Engineer: The surface this nanobody covers is a patch of leucines and prolines, bordered by positive charges, on a putative quinol monooxygenase from Mycobacterium malmoense.

The target sequence is MPVTVLLELRLKPEAVPAARDIMRRALQDTRAFAGNLGTDVLVDQDDEAHWIINELWETVEHDEAYRKFRAGEGRLTELPLLLAAPPVKTRYVTTDV

The starting binder is DVQLVESGGGLVQPGGSLRLSCAASGRTISTVAMGWFRQAPGKEREFVVAIWWGGITDDAVSLEGRFTISRDNAKNTVYLQINSLRPEDTAVYYCASKEDVWDSKIKRPRDYDYWGQGTLVTVSS

Modelled complex:
């Protein structure tokens, strides 16, 4: 069953340009990872430093494999230093309402 | 493999201070979240304080700011400074690391992936 992952980031305002560059490169790997059905970066219209990374995964297991990649071999060492707060990650399933 | 080794525990008097160390190997601590927990006899393991790899810290409000986490990236070591020690602070203190830094949950033992063996702090009554 497909899942959606929303990763909420609050960037340091001065770091937004660098974060764009780093994220663009990081998401190349994300979009190529097995089971990624698409990934978008959403920017709050009232706060350019407030982002949602919207990821669609084929299954929970694909998301979990991707997280292991980012916890190890694919670790992003620079991007977390640009955050003003800890990231918030939530996983959702679609419902028919 | 990630290994965490706590040290610095011992017997101290009430009102004293103690600094615990947690030496890490197999992982650069600046790339993970690190936390301290404690377990008093007959109690569950309790969150004390954590530090995110970006330097942001979060501590248990009930501990009234008496517990401060810091780190030395050059030594790959995290510290716990304990001030104004009380008999109820007697516990085994554990260092832990959280590999999934994109998940902000840090206050439960199950949020952490690797654990040290613990170091005993005894505050005399």
């Amino acid at each position: 069953m497909p899942v959606t992952v929303l990763l909420e980031l609050r960037l340091k305002p001065e770091a937004v340009p660098a974060a764009r560059d780093i994220m663009r490169r990081a998401l190349q790997d994300t979009r190529a990872f097995a089971g990624n059905l698409g990934t978008d970066v959403l920017v709050d219209q009232d706060d350019e430093a407030h982002w949602i990374i919207n990821e669609l995964w084929e299954t929970v297991e694909h998301d979990e494999a991707y997280r292991k990649f980012r916890a190890g071999e694919g670790r992003l060492t620079e991007l977390p230093l640009l955050l003003a707060a800890p990231p918030v990650k939530t996983r959702y399933v679609t419902t028919d309402v | 493999d990630v290994q965490l080794v706590e040290s610095g525990g011992g017997l101290v008097q009430p009102g004293g201070s103690l600094r615990l160390s947690c030496a890490a190997s197999g992982r650069t601590i600046s790339t993970v979240a690190m936390g301290w927990f404690r377990q008093a006899p007959g109690k569950e393991r309790e969150f004390v304080v954590a530090i995110w790899w970006g330097g942001i810290t979060d501590d248990a409000v009930s501990l009234e700011g008496r517990f401060t986490i810091s780190r030395d990236n050059a030594k790959n070591t995290v510290y716990l400074q304990i001030n104004s020690l009380r008999p109820e602070d007697t516990a085994v203190y554990y260092c832990a690391s959280k590999e999934d830094v994109w998940d902000s949950k840090i206050k439960r033992p199950r949020d952490y992936d690797y654990w040290g063996q613990g170091t005993l702090v005894t505050v005399s009554s």

How do they meet?

Analyst: All the structures and outcomes here are computed predictions, not measurements. Numbering is sequential along each chain, without an antibody scheme. The binder's CDR3 sets Trp102 among the target's leucines, CDR2 covers target Pro80 and Pro86, and CDR1 lies against target Arg75.

Engineer: Each round edits the best design so far, beginning with Val32Trp/Trp52Tyr. Val32 in CDR1 grazes target Arg75, and Trp52 in CDR2 rests on target Pro86. What happens?

Analyst: Predicted affinity is about the same, so neither swap is kept. Trp32 still only grazes Arg75, while Tyr52 rests on Pro86, suggesting that another aromatic ring can supply that contact.

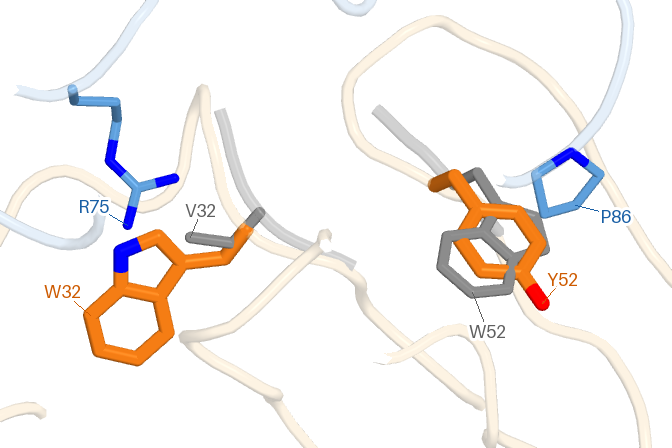
Val32Trp/Trp52Tyr beside target Arg75 and Pro86, with old side chains gray, new ones orange and target residues blue. In every panel, a dashed line is a polar contact in that particular model; the discussion ignores those that don't recur across predictions.

Engineer: Ser104 in CDR3 lightly touches target Pro86, Pro87 and Val88. What does Ser104Ile do?

Analyst: It lowers predicted affinity, and serine stays. The variant cannot be placed reliably on the target; a branched side chain may be too bulky here.

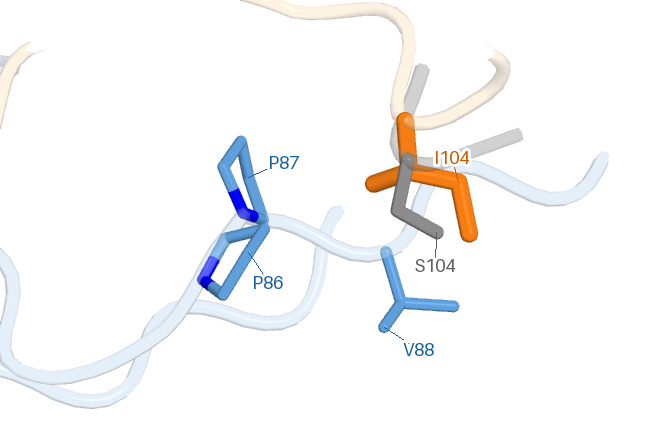
Ser104Ile beside target Pro86, Pro87 and Val88.

Engineer: And Trp52Lys/Trp102Tyr? Trp52 covers target Pro86, while Trp102 nestles among target Leu7, Leu9, Leu76, Leu79, Pro80 and Pro87.

Analyst: Predicted affinity is far lower, with no dependable pose, so both tryptophans remain. Tyrosine may underfill the hydrophobic pocket, or lysine may suit the proline surface poorly; this round cannot separate the two.

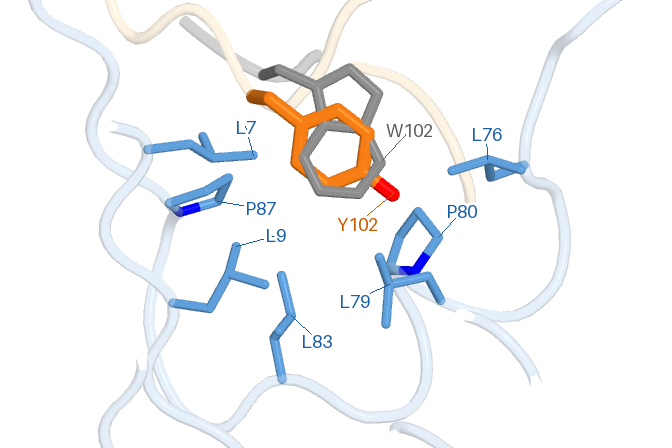
Trp102Tyr among target Leu7, Leu9, Leu76, Leu79, Pro80 and Pro87.

Engineer: Ile29Val/Lys98Arg changes a CDR1 and a CDR3 residue, neither in steady contact with the target. How does it fare?

Analyst: Predicted affinity barely moves, and the starting design stands. Neither new residue makes a lasting contact. Binder Trp53 gains packing against target Pro87, and binder Ser104 against target Pro86, without evident benefit.

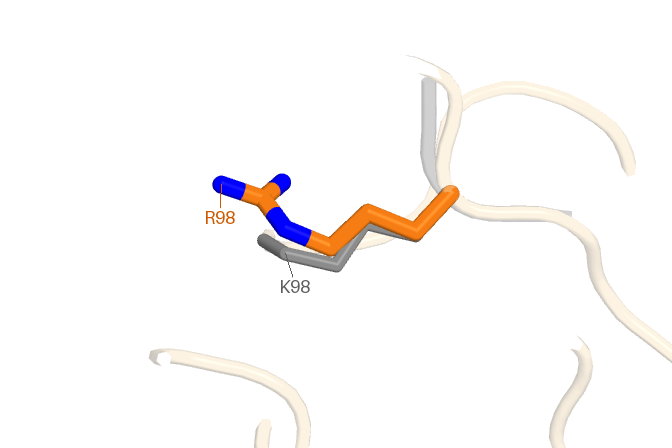
Lys98Arg, with no target residue near enough to draw.

Engineer: What about Lys105Pro/Lys107Thr? Neither CDR3 lysine consistently touches the target.

Analyst: The pair leaves predicted affinity essentially unchanged and is dropped. Neither replacement engages the target. Elsewhere, binder Ile56 reaches target Ala84 and binder Glu99 gains a backbone hydrogen bond with target Arg75. However, binder Thr31 stops packing against Arg75 and binder Asp100 loses its salt bridge to target Lys89, so the changes may cancel.

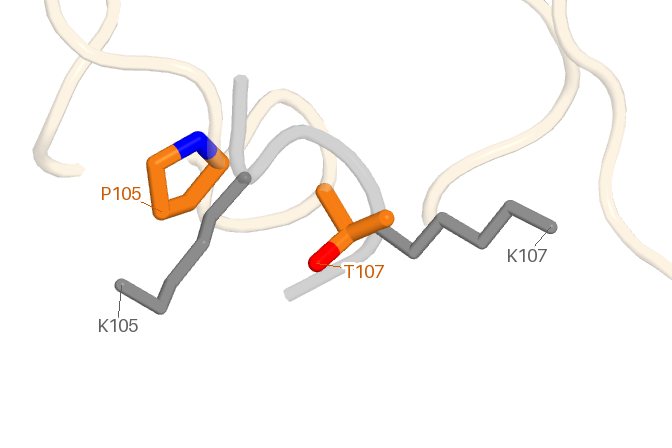
Lys105Pro/Lys107Thr, with no target residue within drawing range.

Engineer: Next is Ile56Asp/Asp100Ile. Ile56 in CDR2 lies on target Ala85 and Pro86, and Asp100 in CDR3 pairs with target Lys89.

Analyst: Predicted affinity is much lower, and both swaps are discarded. No reliable pose emerges. Putting charge on a nonpolar patch and removing a salt bridge could each contribute.

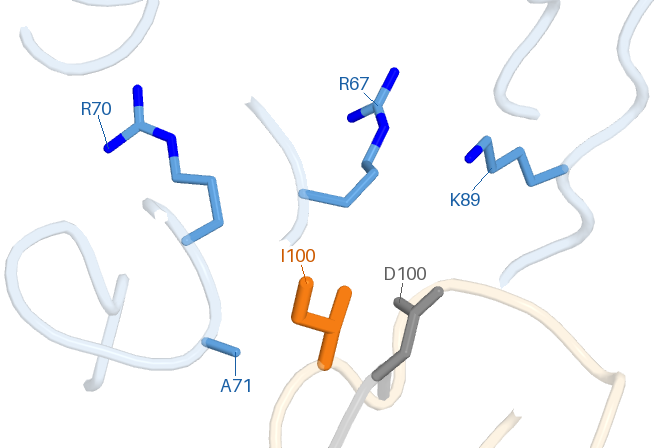
Asp100Ile near target Arg67, Arg70, Ala71 and Lys89.

Engineer: How about Ile56Phe/Asp58Lys? Ile56 has those same contacts, Ala85 and Pro86, and its CDR2 neighbor Asp58 has no steady partner.

Analyst: Predicted affinity is higher, making this the best design so far. Phe56 spans target Ala84, Ala85 and Pro86, while Lys58 finds no partner. Binder Glu99 gains a backbone hydrogen bond with target Arg75, and binder Thr31 loses its packing there. The broader ring plausibly helps, though neither swap appears alone.

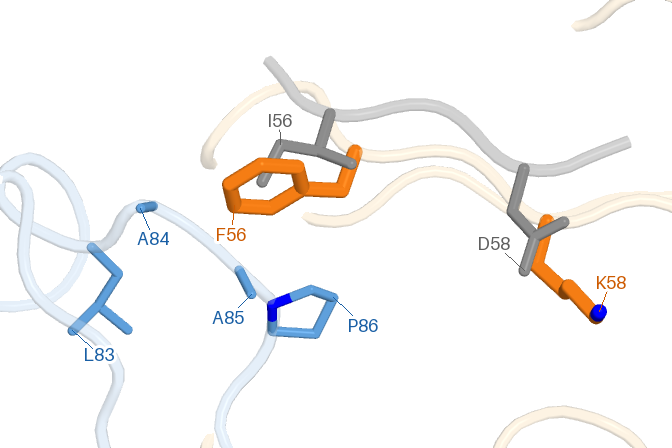
Ile56Phe/Asp58Lys with target Leu83, Ala84, Ala85 and Pro86.

Engineer: On that background, what comes of Trp53Val? This CDR2 tryptophan leans on target Pro80.

Analyst: It gives far higher predicted affinity and is carried forward. Val53 keeps the Pro80 contact, and binder Trp52 now reaches that proline too. The smaller side chain probably gives its neighbor room to settle against the target.

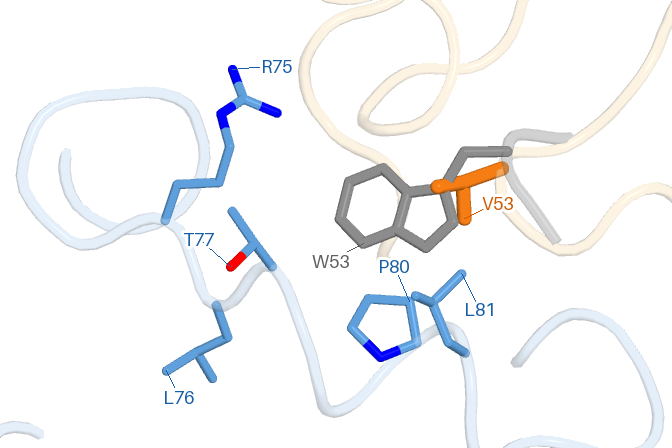
Trp53Val near target Arg75, Leu76, Thr77, Pro80 and Leu81.

Engineer: Then consider Trp52Phe/Asp103Tyr. Trp52 now covers target Pro80, Leu83, Pro86 and Pro87, while Asp103 in CDR3 just brushes target Lys89.

Analyst: Predicted affinity comes out far lower, so the pair is set aside. Phe52 retains only Pro86, Tyr103 has no stable contact, and binder Asp100 loses its bridge to Lys89. Reduced ring coverage, the lost bridge or both could be responsible.

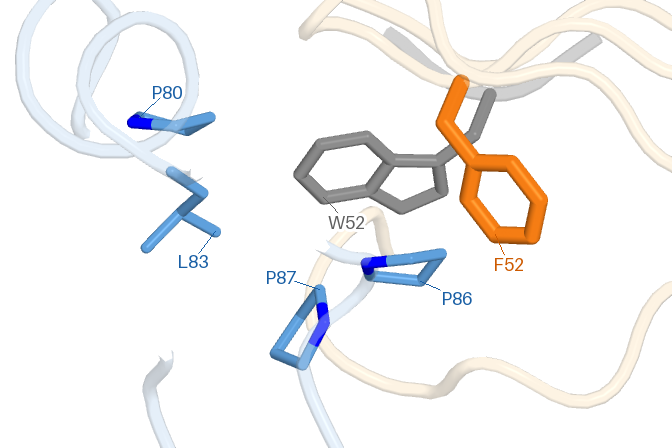
Trp52Phe against target Pro80, Leu83, Pro86 and Pro87.

Engineer: Glu99 in CDR3 holds target Arg75 through a salt bridge and a backbone hydrogen bond. What follows from Glu99Ile?

Analyst: Lower predicted affinity, so glutamate stays. Ile99 packs against target Ala71 instead, which apparently does not make up for the lost links to arginine.

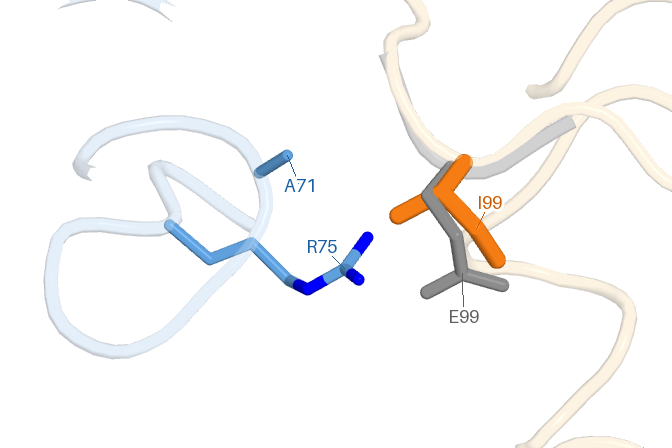
Glu99Ile with target Ala71 and Arg75.

Engineer: What of Gly54Phe/Trp102Ile? Gly54 in CDR2 skims target Leu81, and Trp102 fills the pocket of leucines and prolines.

Analyst: With these, predicted affinity is much lower, and neither is adopted. The pose is uncertain. Isoleucine may leave the pocket partly empty, or phenylalanine may crowd a loop that relies on glycine.

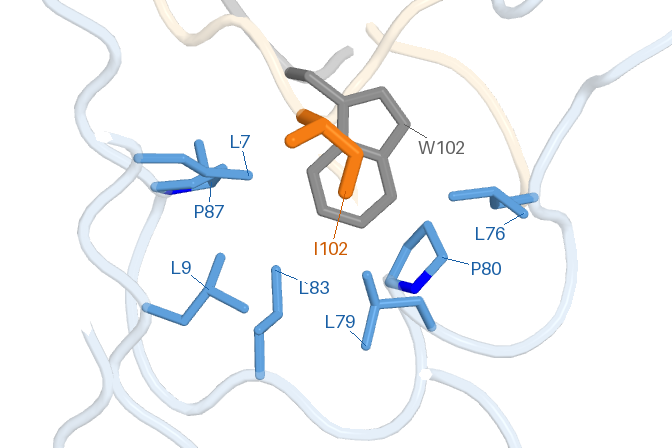
Trp102Ile among target Leu7, Leu9, Leu76, Leu79, Pro80 and Pro87.

Engineer: Val32Trp now appears alone, with Val32 still grazing target Arg75. What is the result?

Analyst: Predicted affinity is lower, and valine remains. Trp32 hardly touches Arg75, and binder Glu99 loses its salt bridge to it. Bulk may disturb that pairing, but the same swap alongside Trp52Tyr is neutral in the starting design, so the cost seems to depend on its surroundings.

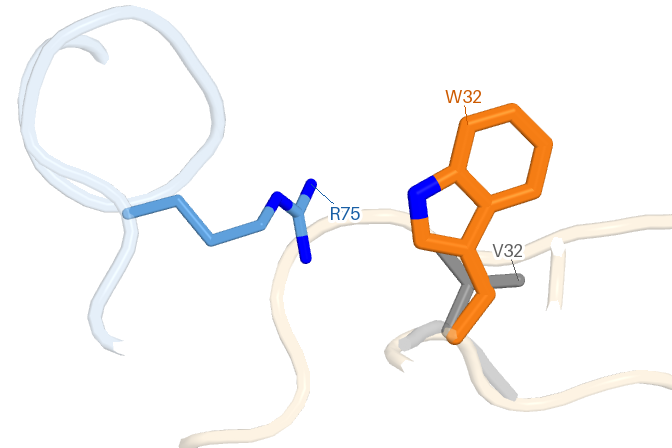
Val32Trp beside target Arg75.

Engineer: And Thr57Lys/Asp100Ser? Thr57 in CDR2 has no regular contact, while Asp100 now bridges to target Arg67 and Lys89.

Analyst: That makes predicted affinity far lower, and both swaps are dropped. Lys57 has no steady partner, and Ser100 merely brushes target Ala71. Binder Val101 gains packing against target Pro80, but binder Thr31 loses its backbone hydrogen bond with target Arg75. The missing salt bridges are a likely contributor.

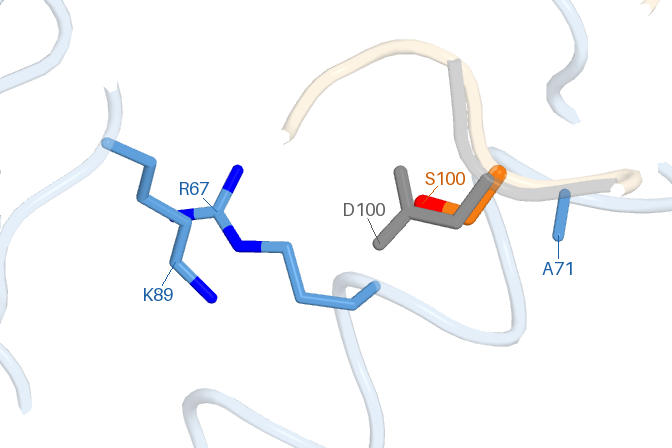
Asp100Ser near target Arg67, Ala71 and Lys89.

Engineer: Phe56 lies across target Ala84, Ala85 and Pro86. How does Phe56Tyr compare?

Analyst: Its predicted affinity is lower, so phenylalanine is retained. Tyr56 holds only Pro86. Perhaps the added hydroxyl, which is costly to bury without a partner, shifts the ring off the alanines.

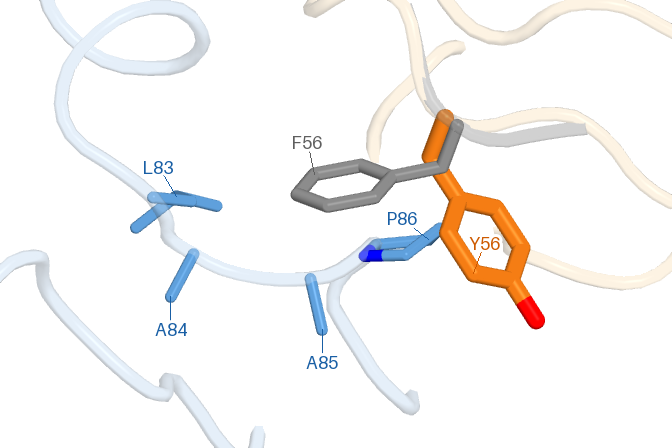
Phe56Tyr beside target Leu83, Ala84, Ala85 and Pro86.

Engineer: What about Asp100Gly by itself, replacing the partner of target Arg67 and Lys89?

Analyst: Predicted affinity is lower, and aspartate stays. Gly100 makes only a glancing contact with target Ala71, and both salt bridges are gone. This single swap supports a role for the negative charge, consistent with the paired isoleucine and serine swaps, although glycine may also loosen the loop.

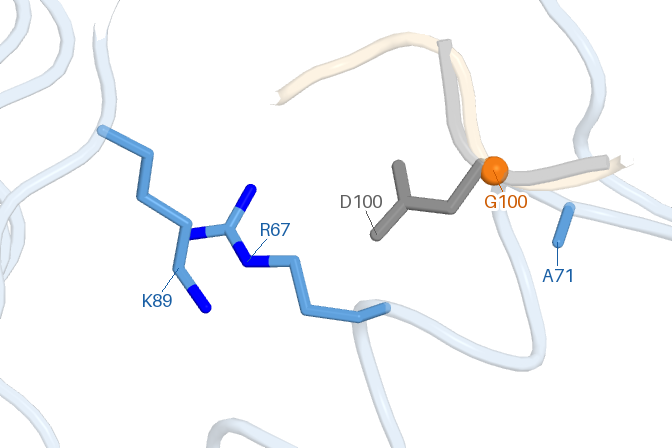
Asp100Gly near target Arg67, Ala71 and Lys89.

Engineer: Take Val32Leu/Val53Trp. Val32 skims target Arg75, and Val53 sits on target Pro80.

Analyst: Much lower predicted affinity results, so both valines remain. Leu32 has no stable contact. Trp53 still meets Pro80, but binder Trp52 no longer does, and binder Thr31 and Glu99 lose their backbone hydrogen bonds with Arg75. That fits crowding by tryptophan at 53, though Leu32 may share the cost.

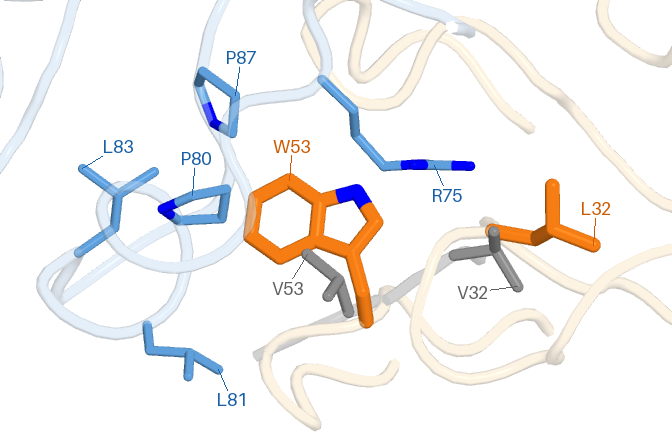
Val32Leu/Val53Trp with target Arg75, Pro80, Leu81, Leu83 and Pro87.

Engineer: How does Val53Arg/Phe56Met fare? Val53 touches target Pro80, and Phe56 covers target Ala84 through Pro86.

Analyst: Predicted affinity is far lower, and the pair is not kept. Without a trustworthy pose, the cause is unclear. Arginine brings length and charge to a nonpolar contact, while methionine lacks the flat ring, and either could matter.

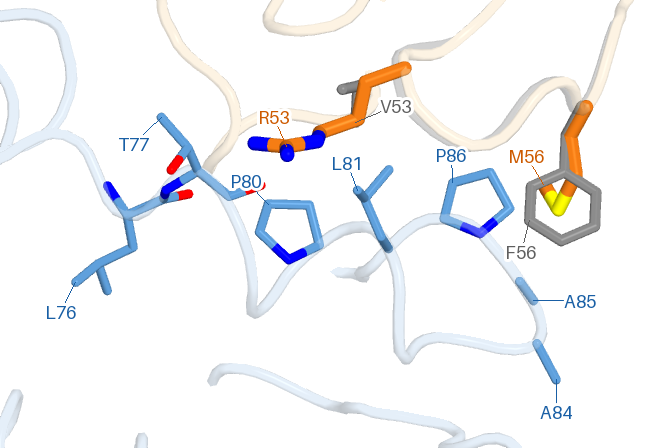
Val53Arg/Phe56Met laid onto the earlier design's pose, near target Pro80, Leu81, Ala84, Ala85 and Pro86.

Engineer: Which design is best overall?

Analyst: The one carrying Trp53Val/Ile56Phe/Asp58Lys. Its predicted affinity is far higher than the starting design's, and its interface is modelled with moderate confidence.

Its sequence is DVQLVESGGGLVQPGGSLRLSCAASGRTISTVAMGWFRQAPGKEREFVVAIWVGGFTKDAVSLEGRFTISRDNAKNTVYLQINSLRPEDTAVYYCASKEDVWDSKIKRPRDYDYWGQGTLVTVSS

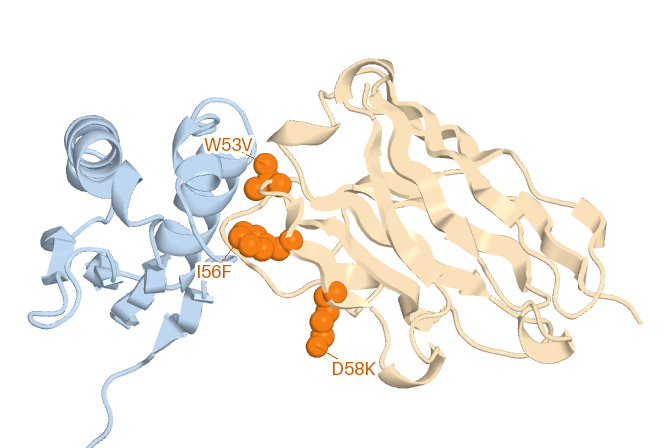
The whole final complex, with the target pale blue, the binder pale orange and side chains that differ from the start as orange spheres.

Engineer: What does this target want from a binder?

Analyst: The predictions favor a fitted hydrophobic center with acidic residues at its edge. On the binder, that means tryptophan at 102 for the leucine-lined pocket, and tryptophan at 52 across target Pro80, Leu83, Pro86 and Pro87, although the evidence for both comes from paired swaps. A small nonpolar side chain such as valine suits position 53, and phenylalanine at 56 suits target Ala84 through Pro86.

At the edge, they favor binder Glu99 facing target Arg75, and binder Asp100 pairing with target Arg67 and Lys89. Binder Thr31 adds a backbone hydrogen bond with Arg75, and the small binder Ser104 hydrogen-bonds to the backbone of target Pro87.

They argue against removing those acids, shrinking Trp102, adding polarity at 56, or adding bulk at 53, 104 and, in this design, 32. The paired swaps at binder positions 29, 98, 105 and 107, which lack steady target contacts, leave predicted affinity about where it is.